# Designing a nanobody against a peptidylprolyl isomerase

The target, a eukaryotic peptidylprolyl isomerase: MAAKFTKTVLEAGSGPLPQAKQFVTVAADLYLAEGNVGIWSTHKPSGFLFPANKPNPFTYQAGVGSVVPGWEEGVASMQVGEKARLQIPWQYAYGASGNPGFKIPPKADLIFEITVLSVK

The starting nanobody, numbered sequentially: QVQLVESGGGLVQPGGSLRLSCAASGFTFSDYDMNWYRQVPGQGLEWVTSITYDGSTVYADSVKGRFTVSRDNPKSTVSLQMNSLKPEDTGVYYCMAFNPDDLFSFHWGQGTQVTVSS

The predicted pose of the binder on its target:
């Protein structure tokens, strides 16, 4: 069975793990794994690394399928305050079509750098 | 509003067949990729197959040649024909839809149980 994500902790957290149905707020950067091409960020302005970015805080409900499967499972393992890099295979990201609206090609593996800021 | 409802699960002997169906409502079905995932109790979610909005199919190695995914856009349904079933195919099968033009437009069904046992 293929791994849903590979996690590398960048900064340790100390708070609780997100639980199903809680609202999680994150700071996040999204890159294509091939070439580290920046796609989207919650906090970085539009520019060379993120040419079409419109920064916006991101809050979502955990465990209800509102994010790609690899993100859902990866963040479920992260304490509040933790920053991690998640490498997510395309089957657990945007799949065979990718996401043309954000220039994610077919079968693209992704890198998310995510900080869990809070849970409620 | 948005709803995905799986059906067609059940108990079947090894070597048997089942056909799962996923009925969609509340969104423009023809714009969405449709996916099947399965979950075995005590284990993670496993991707099974996808059918893109334009009809291309892709399968996990473990199901190639045995499973066939199809979609009927006028009826807003996706189907999974499962042949030559094995005990390791046992699990809860989930239908999932996402719009490939939105980063966060995902819809999941409630799942249907498939049990392959003698």
């Amino acid at each position: 069975m293929a791994a849903k994500f590979t996690k590398t902790v960048l900064e340790a957290g100390s708070g609780p793990l997100p639980q199903a149905k809680q609202f999680v707020t994150v700071a996040a950067d999204l890159y294509l794994a091939e070439g580290n091409v920046g796609i989207w960020s919650t906090h970085k302005p539009s520019g060379f690394l993120f040419p079409a970015n419109k920064p916006n805080p991101f809050t979502y409900q955990a465990g209800v399928g509102s994010v790609v499967p690899g993100w859902e499972e990866g963040v479920a393992s992260m304490q509040v305050g933790e920053k991690a890099r998640l490498q997510i295979p395309w089957q657990y990201a945007y799949g065979a079509s990718g996401n043309p609206g954000f220039k994610i090609p077919p079968k693209a593996d992704l890198i998310f750098e995510i900080t869990v800021l809070s849970v409620k | 509003q948005v709803q995905l409802v799986e059906s067609g699960g059940g108990l079947v002997q090894p070597g048997g067949s089942l056909r799962l169906s996923c009925a969609a409502s509340g969104f423009t079905f023809s714009d969405y990729d449709m996916n099947w995932y399965r979950q075995v109790p005590g284990q993670g979610l496993e991707w099974v197959t996808s059918i893109t909005y334009d009809g291309s199919t892709v399968y996990a190695d473990s199901v190639k040649g045995r499973f066939t995914v199809s979609r009927d856009n006028p009826k807003s349904t996706v189907s999974l024909q499962m042949n030559s079933l094995k005990p390791e195919d046992t699990g809860v099968y989930y239908c999932m839809a996402f719009n490939p033009d939105d980063l966060f437009s995902f819809h999941w069904g409630q799942g249907t149980q498939v049990t392959v046992s003698s």

All structures and binding outcomes here are computed predictions, not measurements.

## The CDRs and the target's loop around Asn99

Problem: In the starting binder, our reference, CDR3's Pro100 makes a backbone hydrogen bond to target Asn99. Is predicted binding tighter or looser after Pro100Asp?

Solution: Neither, really, so the reference stands. The aspartate packs against the target's Asn99 and Pro100, perhaps offsetting the lost bond.

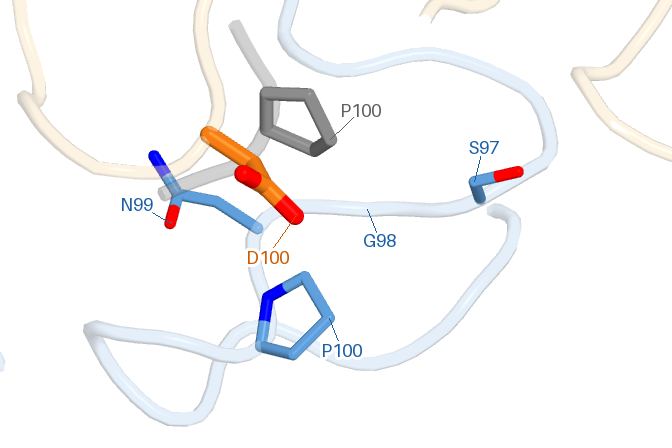
Pro100Asp beside target Asn99 and Pro100, with the old side chain gray, the new one orange and the target's residues blue. The close-ups each come from a single predicted structure, whose polar contacts are dashed; the text counts only contacts that most of the models share.

Problem: Binder Asp33, in CDR1, hydrogen-bonds to target Ser97. Compared with the reference, does Asp33Tyr improve predicted binding?

Solution: No, it declines. The binder cannot be placed reliably, so we can only infer that a bulky ring substitutes poorly for a small carboxylate.

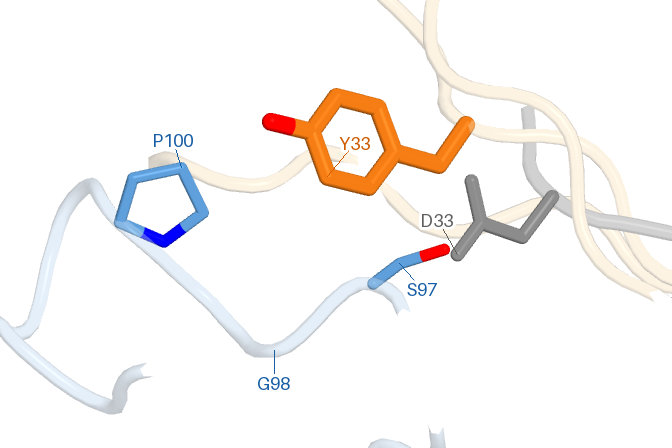
Asp33Tyr with target Ser97, Gly98 and Pro100.

Problem: Take the same bond to target Ser97. Is Asp33His expected to keep, gain or lose binding?

Solution: It is likely to lose binding. The placement is again uncertain. Histidine can form hydrogen bonds, but may lack the right shape or charge.

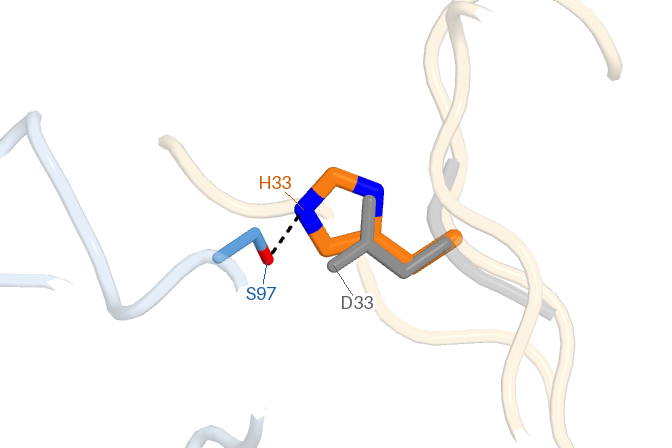
Asp33His with target Ser97.

Problem: Return to binder Pro100 and its backbone bond to target Asn99. Should we prioritize Pro100Gly?

Solution: Yes, predicted binding rises, and this becomes the reference. The glycine forms a backbone-to-backbone hydrogen bond with target Gly101, while the binder's framework residues Gln43 and Leu45 gain backbone bonds to target Lys4 and Glu73, respectively. Removing proline's ring may let CDR3 settle better, a benefit that aspartate's charge could have cancelled.

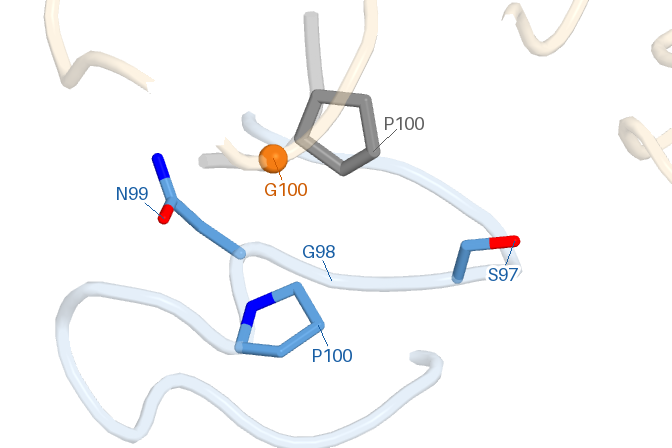
Pro100Gly beside target Ser97 through Pro100.

Problem: Binder Asp102, in CDR3, makes a backbone hydrogen bond to target Asn99. If the binder carried Asp102Glu, would predicted binding get stronger?

Solution: No, it stays about the same, and we keep aspartate. The bond survives, as suits a contact that depends little on side-chain length.

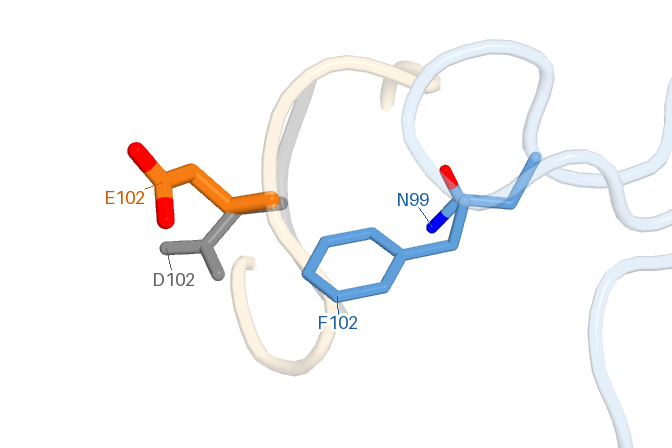
Asp102Glu with target Asn99 and Phe102.

Problem: Binder Gly100 bonds to the backbone of target Gly101. After Gly100Asn, is the binder predicted to attach better?

Solution: No, about as before, so glycine stays. Asparagine packs against target Pro100 instead. Like glycine, it is uncharged and tolerates unusual backbone angles, which may be why both suit this position.

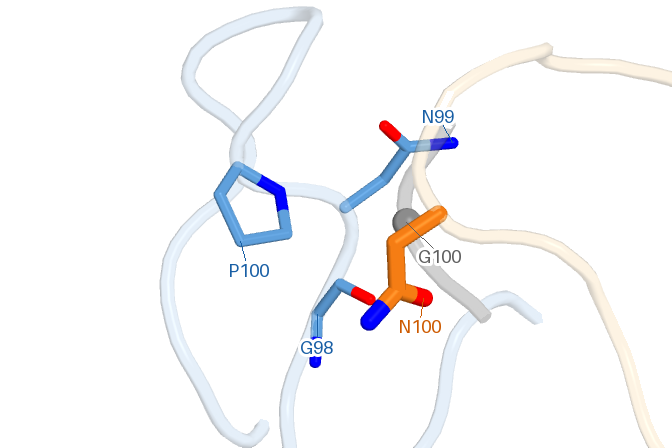
Gly100Asn beside target Gly98, Asn99 and Pro100.

Problem: Binder Asp101, in CDR3, only grazes target Phe102. Is predicted binding tighter or looser after Asp101Gln?

Solution: Tighter, and this becomes the reference. Glutamine merely brushes the target's Asn99, Gly101 and Phe102, but binder Leu103 now reaches target Leu30. Removing a negative charge next to binder Asp102 may help the loop seat itself.

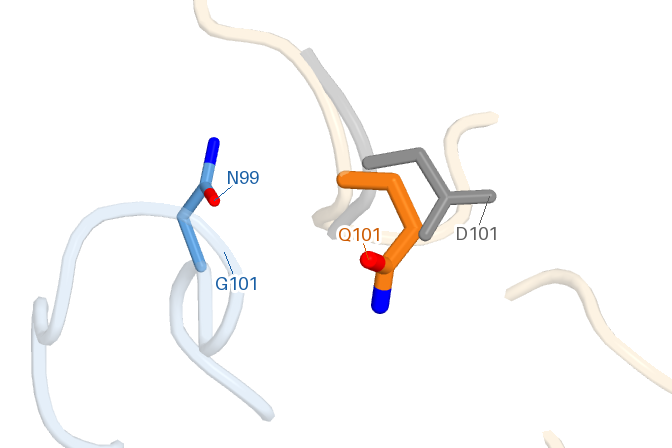
Asp101Gln with target Asn99 and Gly101.

## CDR3 and the target's aromatic surface

Problem: Binder Phe104, in CDR3, nestles among the target's Trp40, Phe58, Val67 and Trp71. Compared with the reference, does Phe104Ile improve predicted binding?

Solution: No, it declines sharply, and no dependable binding arrangement emerges. Isoleucine is hydrophobic, but a shorter, branched chain probably cannot fill this pocket as a flat ring does.

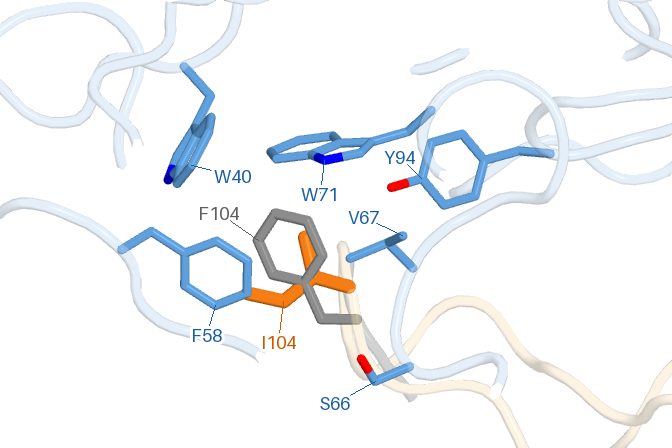
Phe104Ile among target Trp40, Phe58, Val67, Trp71 and Tyr94.

Problem: Consider the same ring in the same pocket. Is Phe104Tyr expected to keep, gain or lose binding?

Solution: It is likely to lose a great deal. Tyrosine retains only target Phe58. Binder Gly100 loses its bond to target Gly101, and binder Leu103 loses both its contact with target Leu30 and its bond to target Tyr94. The hydroxyl probably fits poorly among nonpolar walls, disturbing the loop.

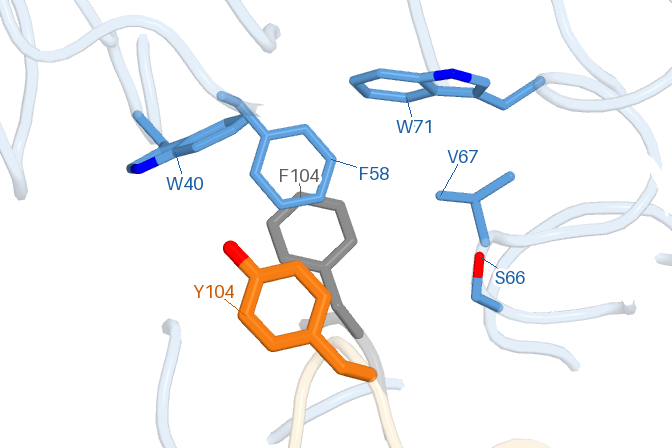
Phe104Tyr among target Trp40, Phe58, Val67 and Trp71.

Problem: Binder Phe98, early in CDR3, rests against target Tyr94. Should we prioritize Phe98Met?

Solution: Yes, predicted binding rises, and this becomes the reference. Methionine still lies against target Tyr94, while binder Gln43 loses contact with target Met1. These contacts do not explain the gain, though a flexible nonpolar chain may fit more comfortably.

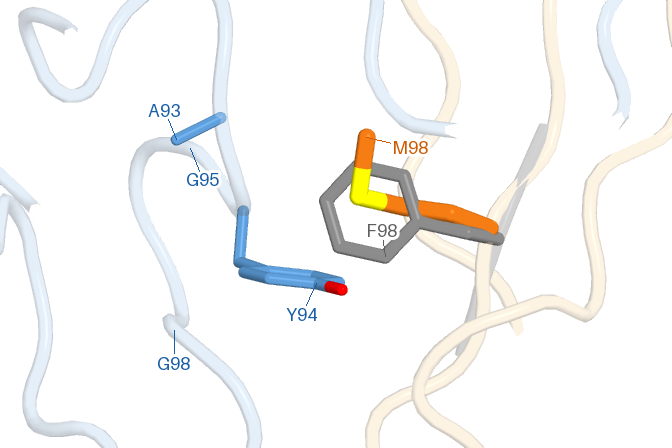
Phe98Met with target Ala93, Tyr94, Gly95 and Gly98.

## CDR1 and the target's Ser97

Problem: Binder Asp33 still hydrogen-bonds to target Ser97. If the binder carried Asp33Leu, would predicted binding get stronger?

Solution: No, it weakens greatly. Leucine makes no consistent contact with the target. It is close to aspartate in shape, so with both rings also faring worse, the carboxylate itself seems to matter.

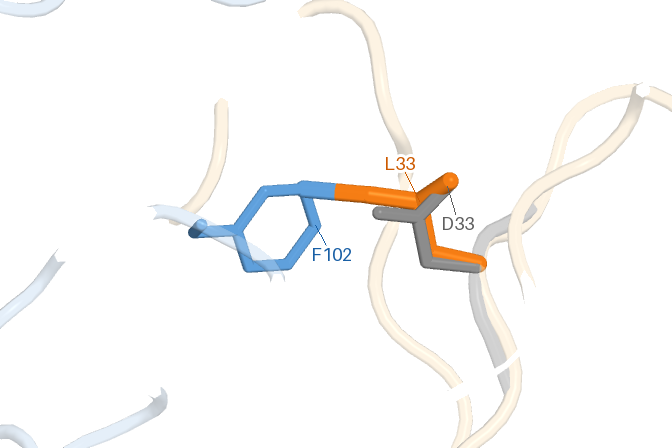
Asp33Leu with target Phe102, the old binder overlaid on the new pose.

## The hydrophobic stretch of CDR3

Problem: Binder Leu103 touches the target's Leu30, Trp40, Tyr94 and Phe102, and makes a backbone hydrogen bond to that tyrosine. After Leu103Val, is the binder predicted to attach better?

Solution: No, far less well. Valine keeps only its packing against target Tyr94 and Phe102, and binder Phe104 loses target Trp40, Val67 and Trp71. Leucine's reach apparently helps seat its neighbor too.

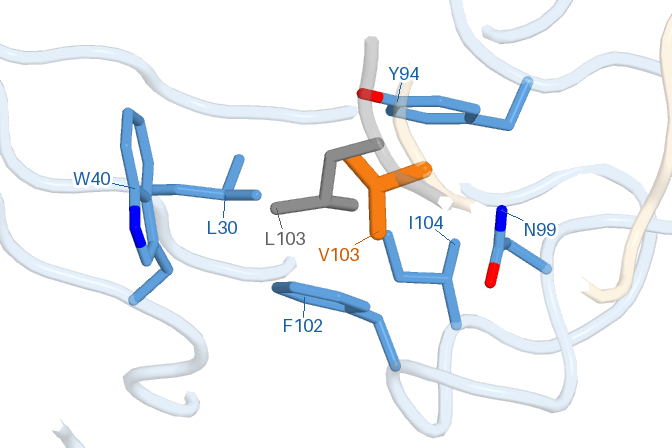
Leu103Val among target Leu30, Trp40, Tyr94, Phe102 and Ile104.

Problem: With Met98 now in the reference, binder Phe104 still contacts target Trp40, Phe58, Val67 and Trp71. Is predicted binding tighter or looser after Phe104Tyr?

Solution: Looser. Tyrosine again keeps only target Phe58, suggesting the same trouble with its hydroxyl. A new bond from binder Asp33 to the backbone of target Ser97 does not compensate.

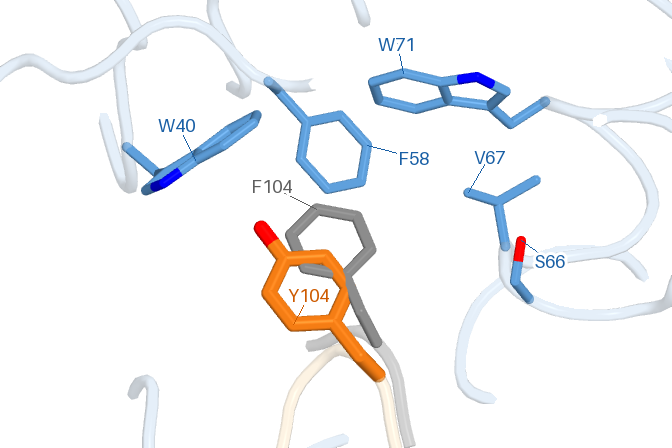
Phe104Tyr in the Met98 binder, among target Trp40, Phe58, Val67 and Trp71.

Problem: Stay with binder Phe104 and its largely aromatic partners. Compared with the reference, does Phe104Ser improve predicted binding?

Solution: No, it declines steeply. Serine just skims target Ser66, presumably leaving the pocket unfilled. Binder Asp33 gains the backbone bond to target Ser97, but binder Gln43 loses its bond to target Lys4.

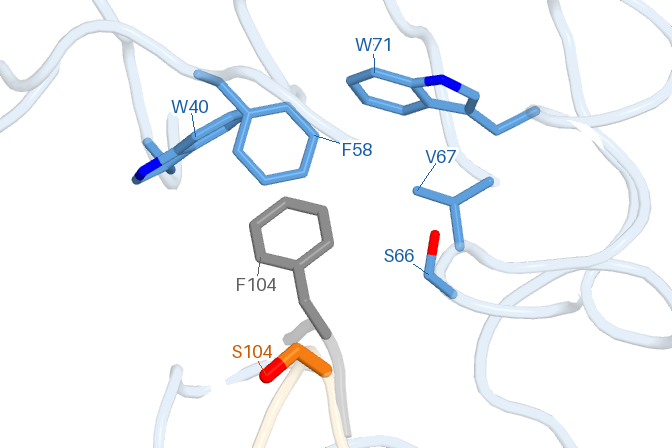
Phe104Ser with target Trp40, Phe58, Ser66, Val67 and Trp71.

Problem: Start from the same pocket contacts of binder Phe104. Is Phe104His expected to keep, gain or lose binding?

Solution: It is likely to lose binding. Histidine holds target Phe58 and Trp71 but not Trp40 or Val67, and binder Asp33 again gains the bond to target Ser97's backbone. A smaller, more polar ring seems only a partial substitute.

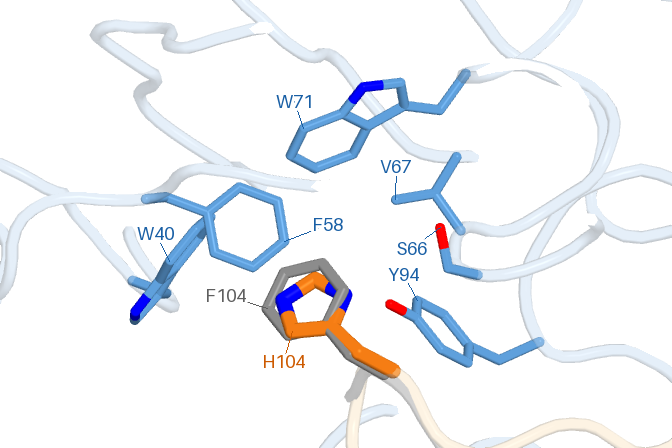
Phe104His among target Trp40, Phe58, Val67, Trp71 and Tyr94.

Problem: Binder Phe106, late in CDR3, lies across the target's Ser66, Val67, Val68 and Tyr94. Should we prioritize Phe106Leu?

Solution: There is no particular reason to, since predicted binding is about level, and phenylalanine stays. Leucine keeps only the two target valines, which may supply most of the useful packing.

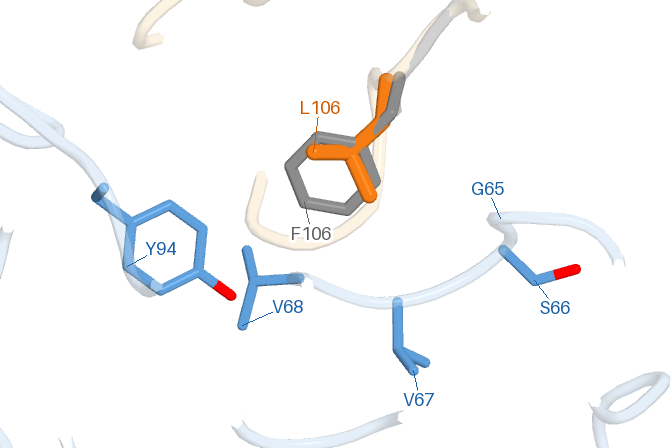
Phe106Leu with target Ser66, Val67, Val68 and Tyr94.

## The whole interface

The best design carries Phe98Met, Pro100Gly and Asp101Gln. It is predicted to bind far better than the starting nanobody, with a confidently modelled interface.

Its sequence: QVQLVESGGGLVQPGGSLRLSCAASGFTFSDYDMNWYRQVPGQGLEWVTSITYDGSTVYADSVKGRFTVSRDNPKSTVSLQMNSLKPEDTGVYYCMAMNGQDLFSFHWGQGTQVTVSS

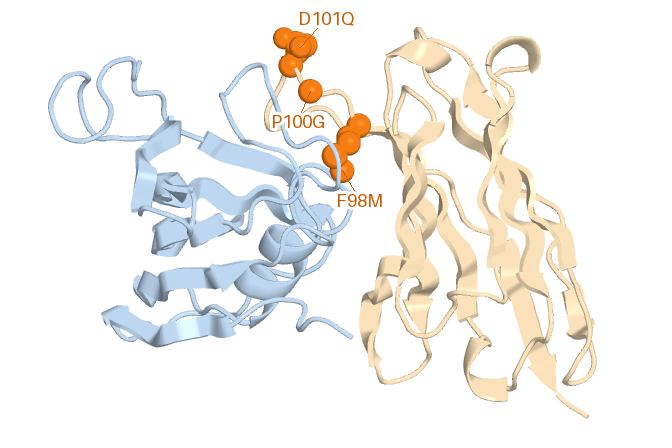
The final complex, with the target pale blue, the binder pale orange and the changed side chains as orange spheres.

What does this target want? The predictions favor phenylalanine at binder position 104, filling the pocket of target Trp40, Phe58, Val67 and Trp71, with leucine at 103 reaching target Leu30, Trp40, Tyr94 and Phe102. They also favor aspartate at binder position 33, facing target Ser97.

Elsewhere in the binder's CDR3, they favor methionine at 98, glycine or asparagine at 100, and glutamine at 101, while accepting either acidic residue at 102 and phenylalanine or leucine at 106. The binder's Tyr37, Leu45, Trp47, Val58 and Trp108 add packing around target Pro69 and Trp90 through Tyr92, although no design tests them.

The predictions argue against shortening binder Leu103, trading Asp33 for a ring or a nonpolar chain, and replacing Phe104 with anything smaller or more polar.